The target is a nuclear transport factor 2 family protein from Micrococcales.

Target sequence: MSRPFSDAERVLLQRLASAAPDAGLLLAQVALAEHDGWWFEGSQSFDIATPDHAPEYFAGRLLSDGRQIGPGCSVRVDGAKPDSDANYIGEIFLWLRDGRLTAMEYYWVTDEMPDSLPRLDQLVD

Starting nanobody, numbered sequentially along the chain: EVQLVESGGGLVQTGGSLRLSCTASGSSISFNTMGWYRQVPGTQYELVAGISIRGSIHYEDSVKGRFTISRDNAKNTLYLQMNSLKPEDTGMYYCAGGWSGSPDRSWGQGTQVTVSS

A model of the two together, with the target as the first chain:
Amino acid sequence: MSRPFSDAERVLLQRLASAAPDAGLLLAQVALAEHDGWWFEGSQSFDIATPDHAPEYFAGRLLSDGRQIGPGCSVRVDGAKPDSDANYIGEIFLWLRDGRLTAMEYYWVTDEMPDSLPRLDQLVD
Amino acid sequence: EVQLVESGGGLVQTGGSLRLSCTASGSSISFNTMGWYRQVPGTQYELVAGISIRGSIHYEDSVKGRFTISRDNAKNTLYLQMNSLKPEDTGMYYCAGGWSGSPDRSWGQGTQVTVSS
């Protein structure tokens, strides 16, 4: 069962969508979409349920399995500092299929999986 | 399921070069964030270089400017070009991917790099 995004989730999704060309289309999808479940216990990646009437978005690279790679950011410990071993965490980005958001993926390269979504000040375009 | 096989390791003198390869089967590397990791025995793994599904690249500070990660989607192969090698680059090198979609990463068996002085 899907649920409304929390305020923190919505702000994060809006920030990611704003990195895209034609950001208005993705922002309209975020306004209509809902959280459709974490990928697994403890995951900070989640599925997104986007209604069929949402505006479509076809920018981004299309993969051979039909998924589209949407906008994303690098995630750092401190987004104001340069990239380094001590400062780099990974990347967070949006997935689409058939022009609609389907997931947000947060991947990491650190030894420990992140236990929370990143703050906006950790994100770098 | 994805299977990863590393190759290209060996013994090389300081200042030398090696090119590591990681060939994937069971899934396309273009569907995953991929990385090269290294381990000195008895220590934790450290990321050497990563390339995201979006094409973003990150290097460990100590290898930046000397190592280059790349991929060839047609050959389903990830590469690590290692130039200006130093004895401190010695270790077992693994390629890995798939961690975002599962708590378990897919790892290769590793390939040994040994840099002599």

All structures and outcomes here are a model's predictions, plausible but untested by experiment.

## Mutant 1: W99R

W99R, in CDR3, yields a binder predicted to grip the target more firmly than the starting design. The tryptophan lies against target W108, whereas the arginine rests on target W39. The binder also repositions, and its S30 and N32 gain hydrogen bonds to target R67. A long, flexible, charged side chain may suit this spot better than a rigid ring. This becomes the working design.

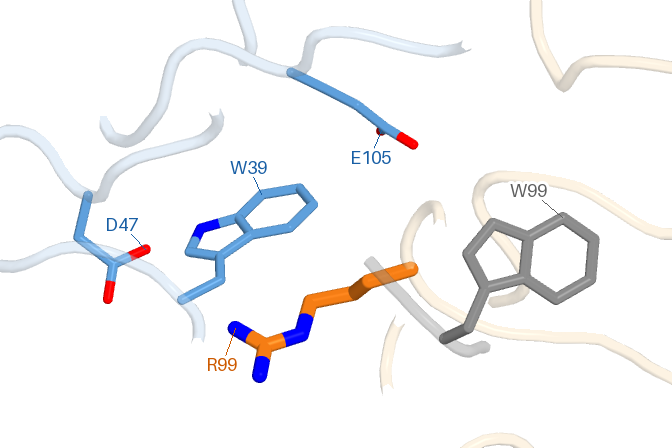
W99R near target W39, D47 and E105, with the old binder overlaid on the new pose (old side chain gray, new orange, target residues blue). In every panel, a dashed line is a polar contact in that particular model; the text follows the consensus of the predictions, so the two can differ.

## Mutant 2: S56T

With S56T, in CDR2, modelled binding drops. Threonine keeps the serine's hydrogen bond to target E91 but no longer packs against it, and the binder shifts, losing its bonds to target R67. The extra methyl group may fit poorly here. The change is dropped.

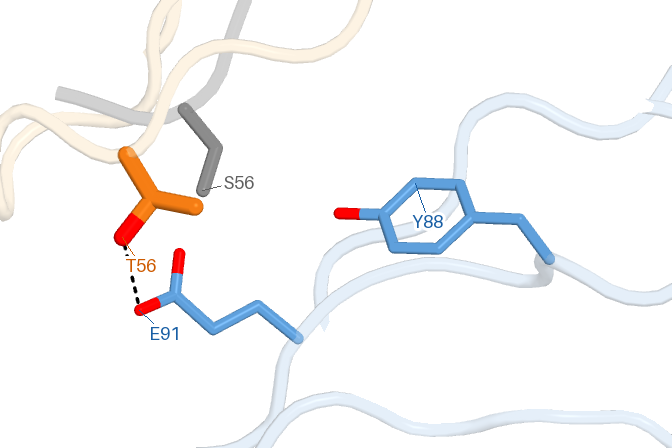
S56T beside target Y88 and E91.

## Mutant 3: I29L, S52R, R54D

Together, I29L, S52R and R54D produce much weaker predicted binding, and the model finds no reliable placement for the binder. In the working design, I29 in CDR1 touches target D65, while CDR2 residues S52 and R54 hold target E91 by a hydrogen bond and a salt bridge. Aspartate could repel E91, and arginine could crowd position 52, but the effects cannot be separated. None is kept.

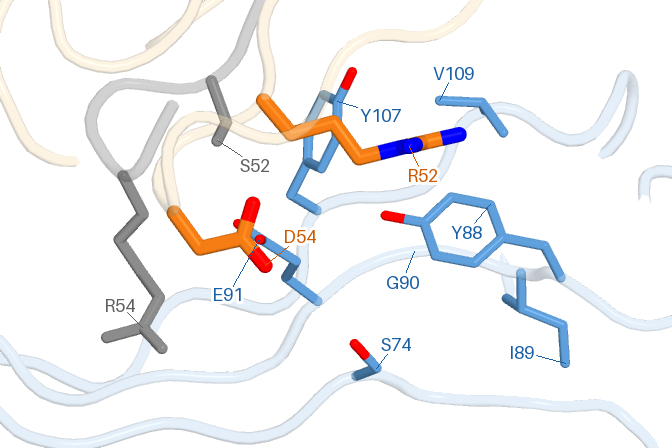
R54D and S52R overlaid on the earlier pose, near target Y88, E91 and Y107.

## Mutant 4: R99F

The computed outcome for R99F, against the working design, is a loss. Arginine leans on target W39, but phenylalanine finds no lasting partner, and the binder moves out of its hydrogen bonds with target R67. As with tryptophan, an aromatic ring seems less useful here. R99 stays.

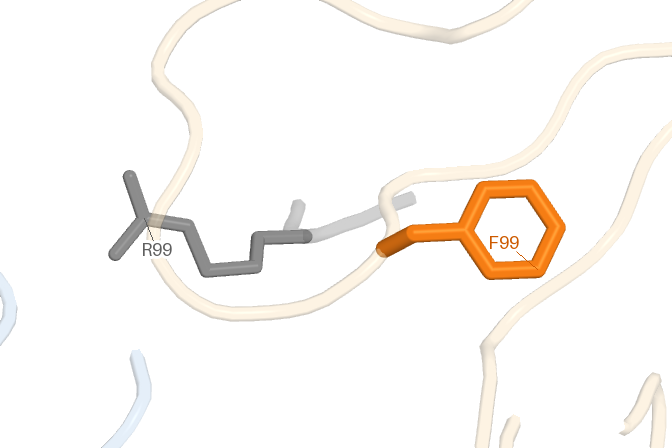
R99F with the old binder overlaid on the new pose and no target residue close enough to draw.

## Mutant 5: I29H, S52Y, G101W

Owing to I29H, S52Y and G101W, the modelled complex weakens sharply and has no dependable arrangement. Tyrosine replaces a small serine lying against target E91 and Y107, tryptophan replaces a CDR3 glycine that only grazes target F40 and W108, and histidine replaces the isoleucine on target D65. Excess bulk is a plausible cause. The set is discarded.

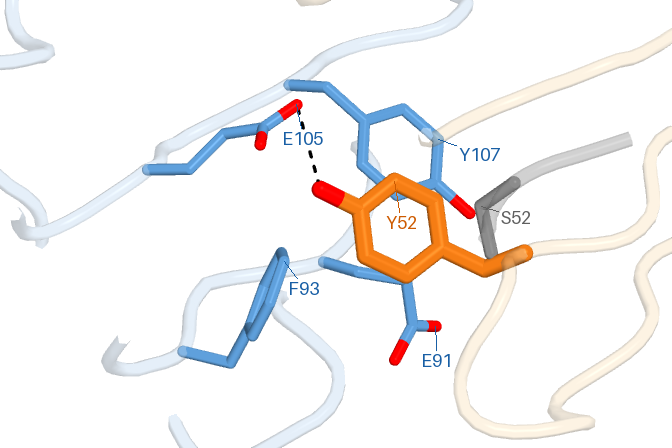
S52Y among target E91, F93, E105 and Y107.

## Mutant 6: N32A, R54K, S100Y

N32A, R54K and S100Y yield a binder expected to hold the target far less firmly, with no credible pose. Alanine cannot make the hydrogen bonds from binder N32 to target R67 and E105, and tyrosine may be too large to copy the bonding of binder S100 to E105. Lysine keeps the charge at 54 but lacks arginine's flat, multiply bonding tip. Any of these could matter, and none is retained.

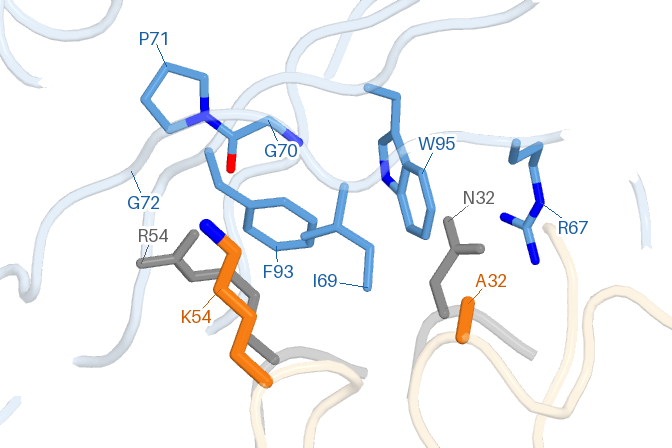
R54K and N32A overlaid on the earlier pose, near target R67, I69, F93 and W95.

## Mutant 7: R54Q

With R54Q, binding falls in the model. Glutamine still contacts target I69, F93 and the G70 backbone, but the salt bridge to target E91 disappears. As the binder shifts, its S52 also stops hydrogen-bonding to E91. Arginine's charge and reach probably help secure CDR2, and R54 stays.

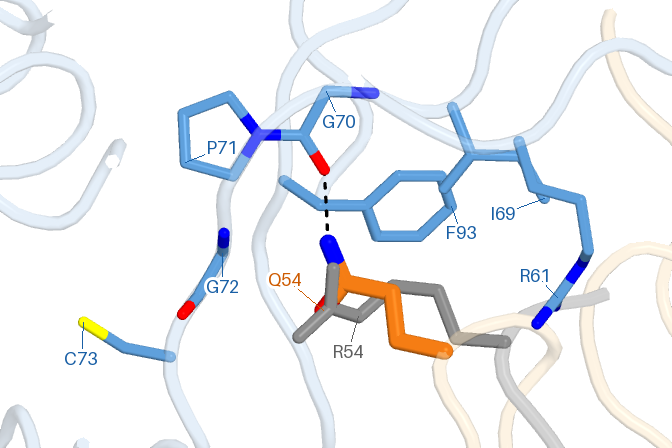
R54Q beside target I69, G70, G72 and F93.

## Mutant 8: I53Y

I53Y produces far weaker predicted binding, leaving the binder's position uncertain. This CDR2 isoleucine nestles among target L63, I69, F93 and W95, and its backbone hydrogen-bonds to target R61. That hydrophobic patch probably cannot accommodate a larger ring with a polar tip. The working design keeps I53.

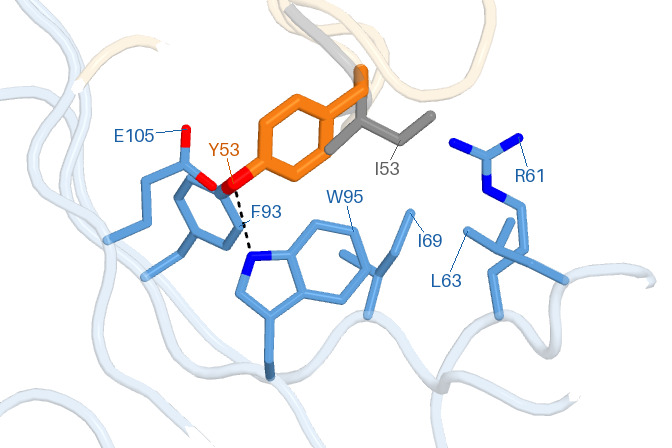
I53Y among target R61, L63, I69, F93 and W95.

## Mutant 9: S52G

For S52G, the modelled result is a loss. Serine hydrogen-bonds to target E91 and touches target Y107. Glycine does neither, and the binder settles differently. Being small is evidently not enough, and the hydroxyl likely contributes. S52 stays.

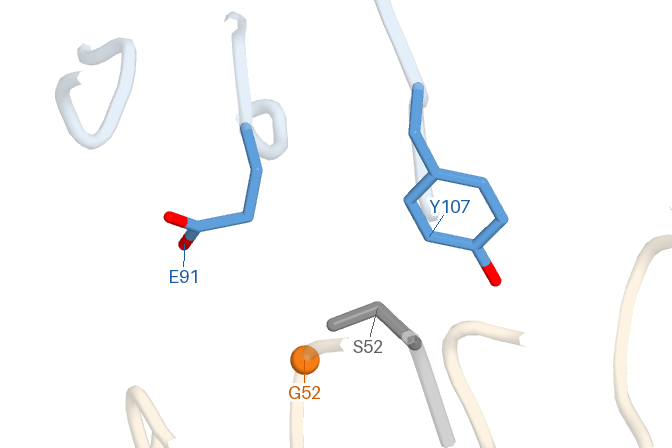
S52G beside target E91 and Y107.

## Mutant 10: G98L

Owing to G98L, in CDR3, the predicted complex strengthens. Neither residue makes a persistent target contact. The binder shifts so that its F31 meets target L63 and D65 and its framework L47 meets target V109, while the bonds to target R67 go. Much the same shift accompanies R99F, so the contacts do not explain the gain, though leucine might stiffen the loop. This becomes the working design.

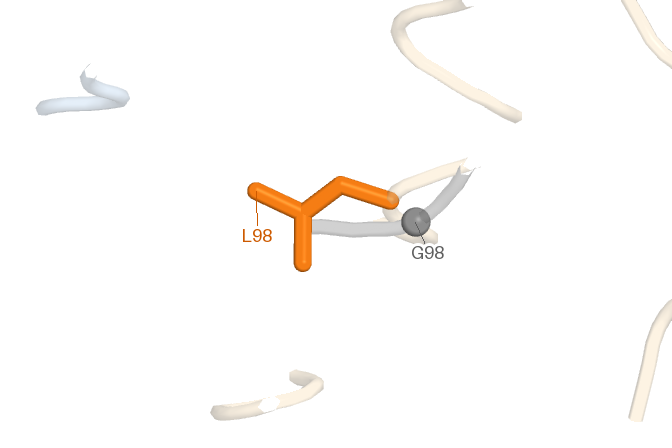
G98L with the old binder overlaid on the new pose and no target residue near enough to draw.

## Mutant 11: S30L

S30L, in CDR1, yields a binder predicted to grip less firmly than the working design. Neither serine nor leucine engages the target steadily in this pose, so the contacts offer no explanation. The mutant is set aside.

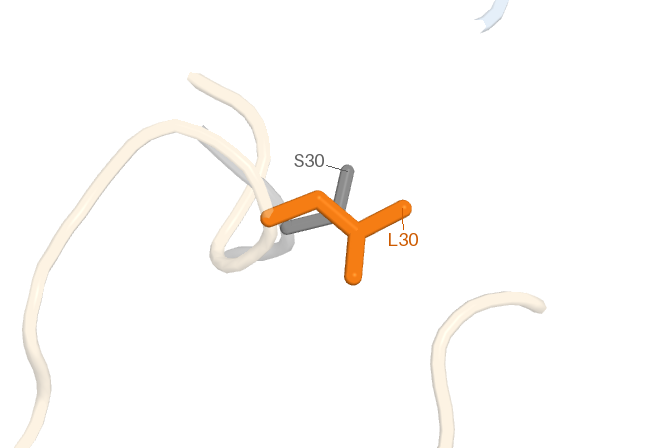
S30L, with no target residue within drawing range.

## Mutant 12: S30L, T33S, G101A

With S30L, T33S and G101A together, computed binding rises greatly. Binder L30 still has no steady partner, and serine at 33 touches target Y107 as threonine does. Alanine at 101 sits against target W39, which glycine only brushes. Elsewhere, binder L98 now packs against target Y107 and V109, and binder R54 bonds to the target's G72 backbone.

A snugger hydrophobic fit for CDR3 may be the reason. S30L is unfavorable alone, which points to the other changes or the combination, but none can be credited singly. All three enter the working design.

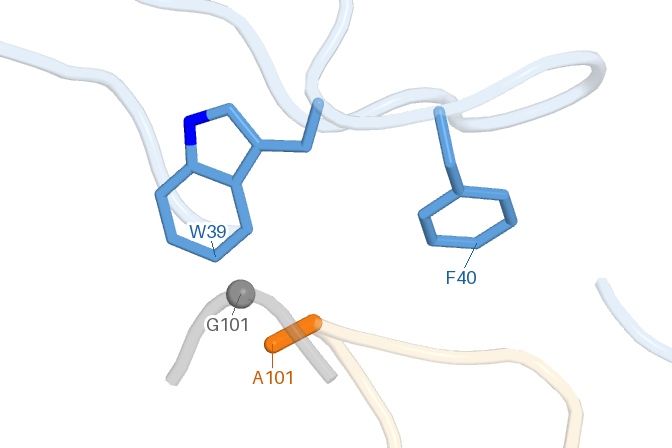
G101A beside target W39 and F40.

## Mutant 13: F31D, S56K, R99L

F31D, S56K and R99L give much weaker modelled binding. Aspartate at 31 gains a hydrogen bond to target S64 but loses contact with target D65, whose charge it shares. Lysine at 56 touches target E91 without the serine's hydrogen bond, and binder S52 loses its own. Leucine at 99 keeps the backbone pairing with target W108 but lacks the bonds arginine now makes to the target's T110 and D111 backbone. These losses probably add up, and the working design stands.

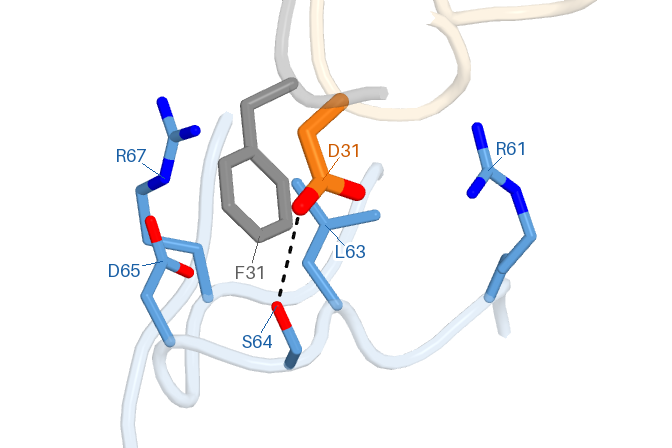
F31D near target L63, S64 and D65.

## Mutant 14: L98R, R99W, A101G

The predicted outcome for L98R, R99W and A101G is a large loss. Arginine at 98 bonds to the target's W108 backbone but gives up leucine's packing on target Y107 and V109. Tryptophan at 99 loses the arginine's hold on target W108, T110 and D111, and glycine at 101 merely skims target W39. Binder S52 also releases target E91, suggesting that the disruption spreads to CDR2. None is carried forward.

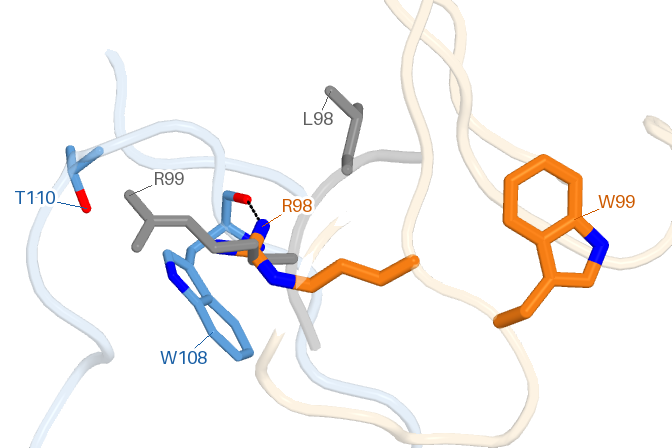
L98R and R99W near target W108 and T110, with the old binder overlaid on the new pose.

## Mutant 15: F31W, S33A, R54E

Owing to F31W, S33A and R54E, the computed complex weakens greatly. Tryptophan at 31 keeps contact with target L63 but not D65, and alanine at 33 still touches target Y107. Glutamate at 54 retains only target I69, and binder S52 and S56 lose their bonds to target E91. Repulsion between the glutamates is a likely contributor, though it is not isolated. The working design is unchanged.

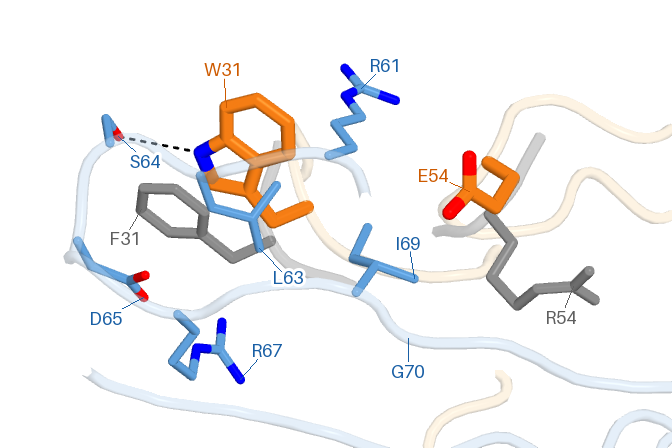
R54E and F31W near target L63, D65 and I69.

## Final design

Mutant 12 is the best overall, carrying S30L, T33S, G98L, W99R and G101A. It is predicted to bind far better than the start, with a confidently modelled interface.

Final sequence: EVQLVESGGGLVQTGGSLRLSCTASGSSILFNSMGWYRQVPGTQYELVAGISIRGSIHYEDSVKGRFTISRDNAKNTLYLQMNSLKPEDTGMYYCAGLRSASPDRSWGQGTQVTVSS

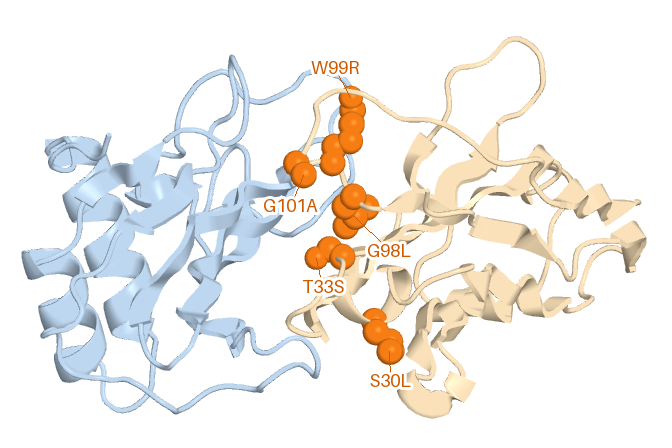
The final complex, with the target pale blue, the binder pale orange and side chains that differ from the start as orange spheres.

## What the target wants

In CDR2, the predictions favor small hydroxyl side chains at 52 and 56 and arginine at 54, all bonding to target E91, with isoleucine at 53 against target I69, F93 and W95.

In CDR3, they favor leucine at 98 against target Y107 and V109, and arginine at 99 along the target's W108, T110 and D111 backbone. The best design also places binder S100 at target E105, A101 at target W39, and F31 at target L63 and D65, though these positions are changed only in combinations.

The predictions argue against tyrosine at 53, aromatics at 99, glycine at 52, threonine at 56 and losing the positive charge at 54. Bulk at 52 and acids at 54 also look unfavorable, on the less direct evidence of combined changes.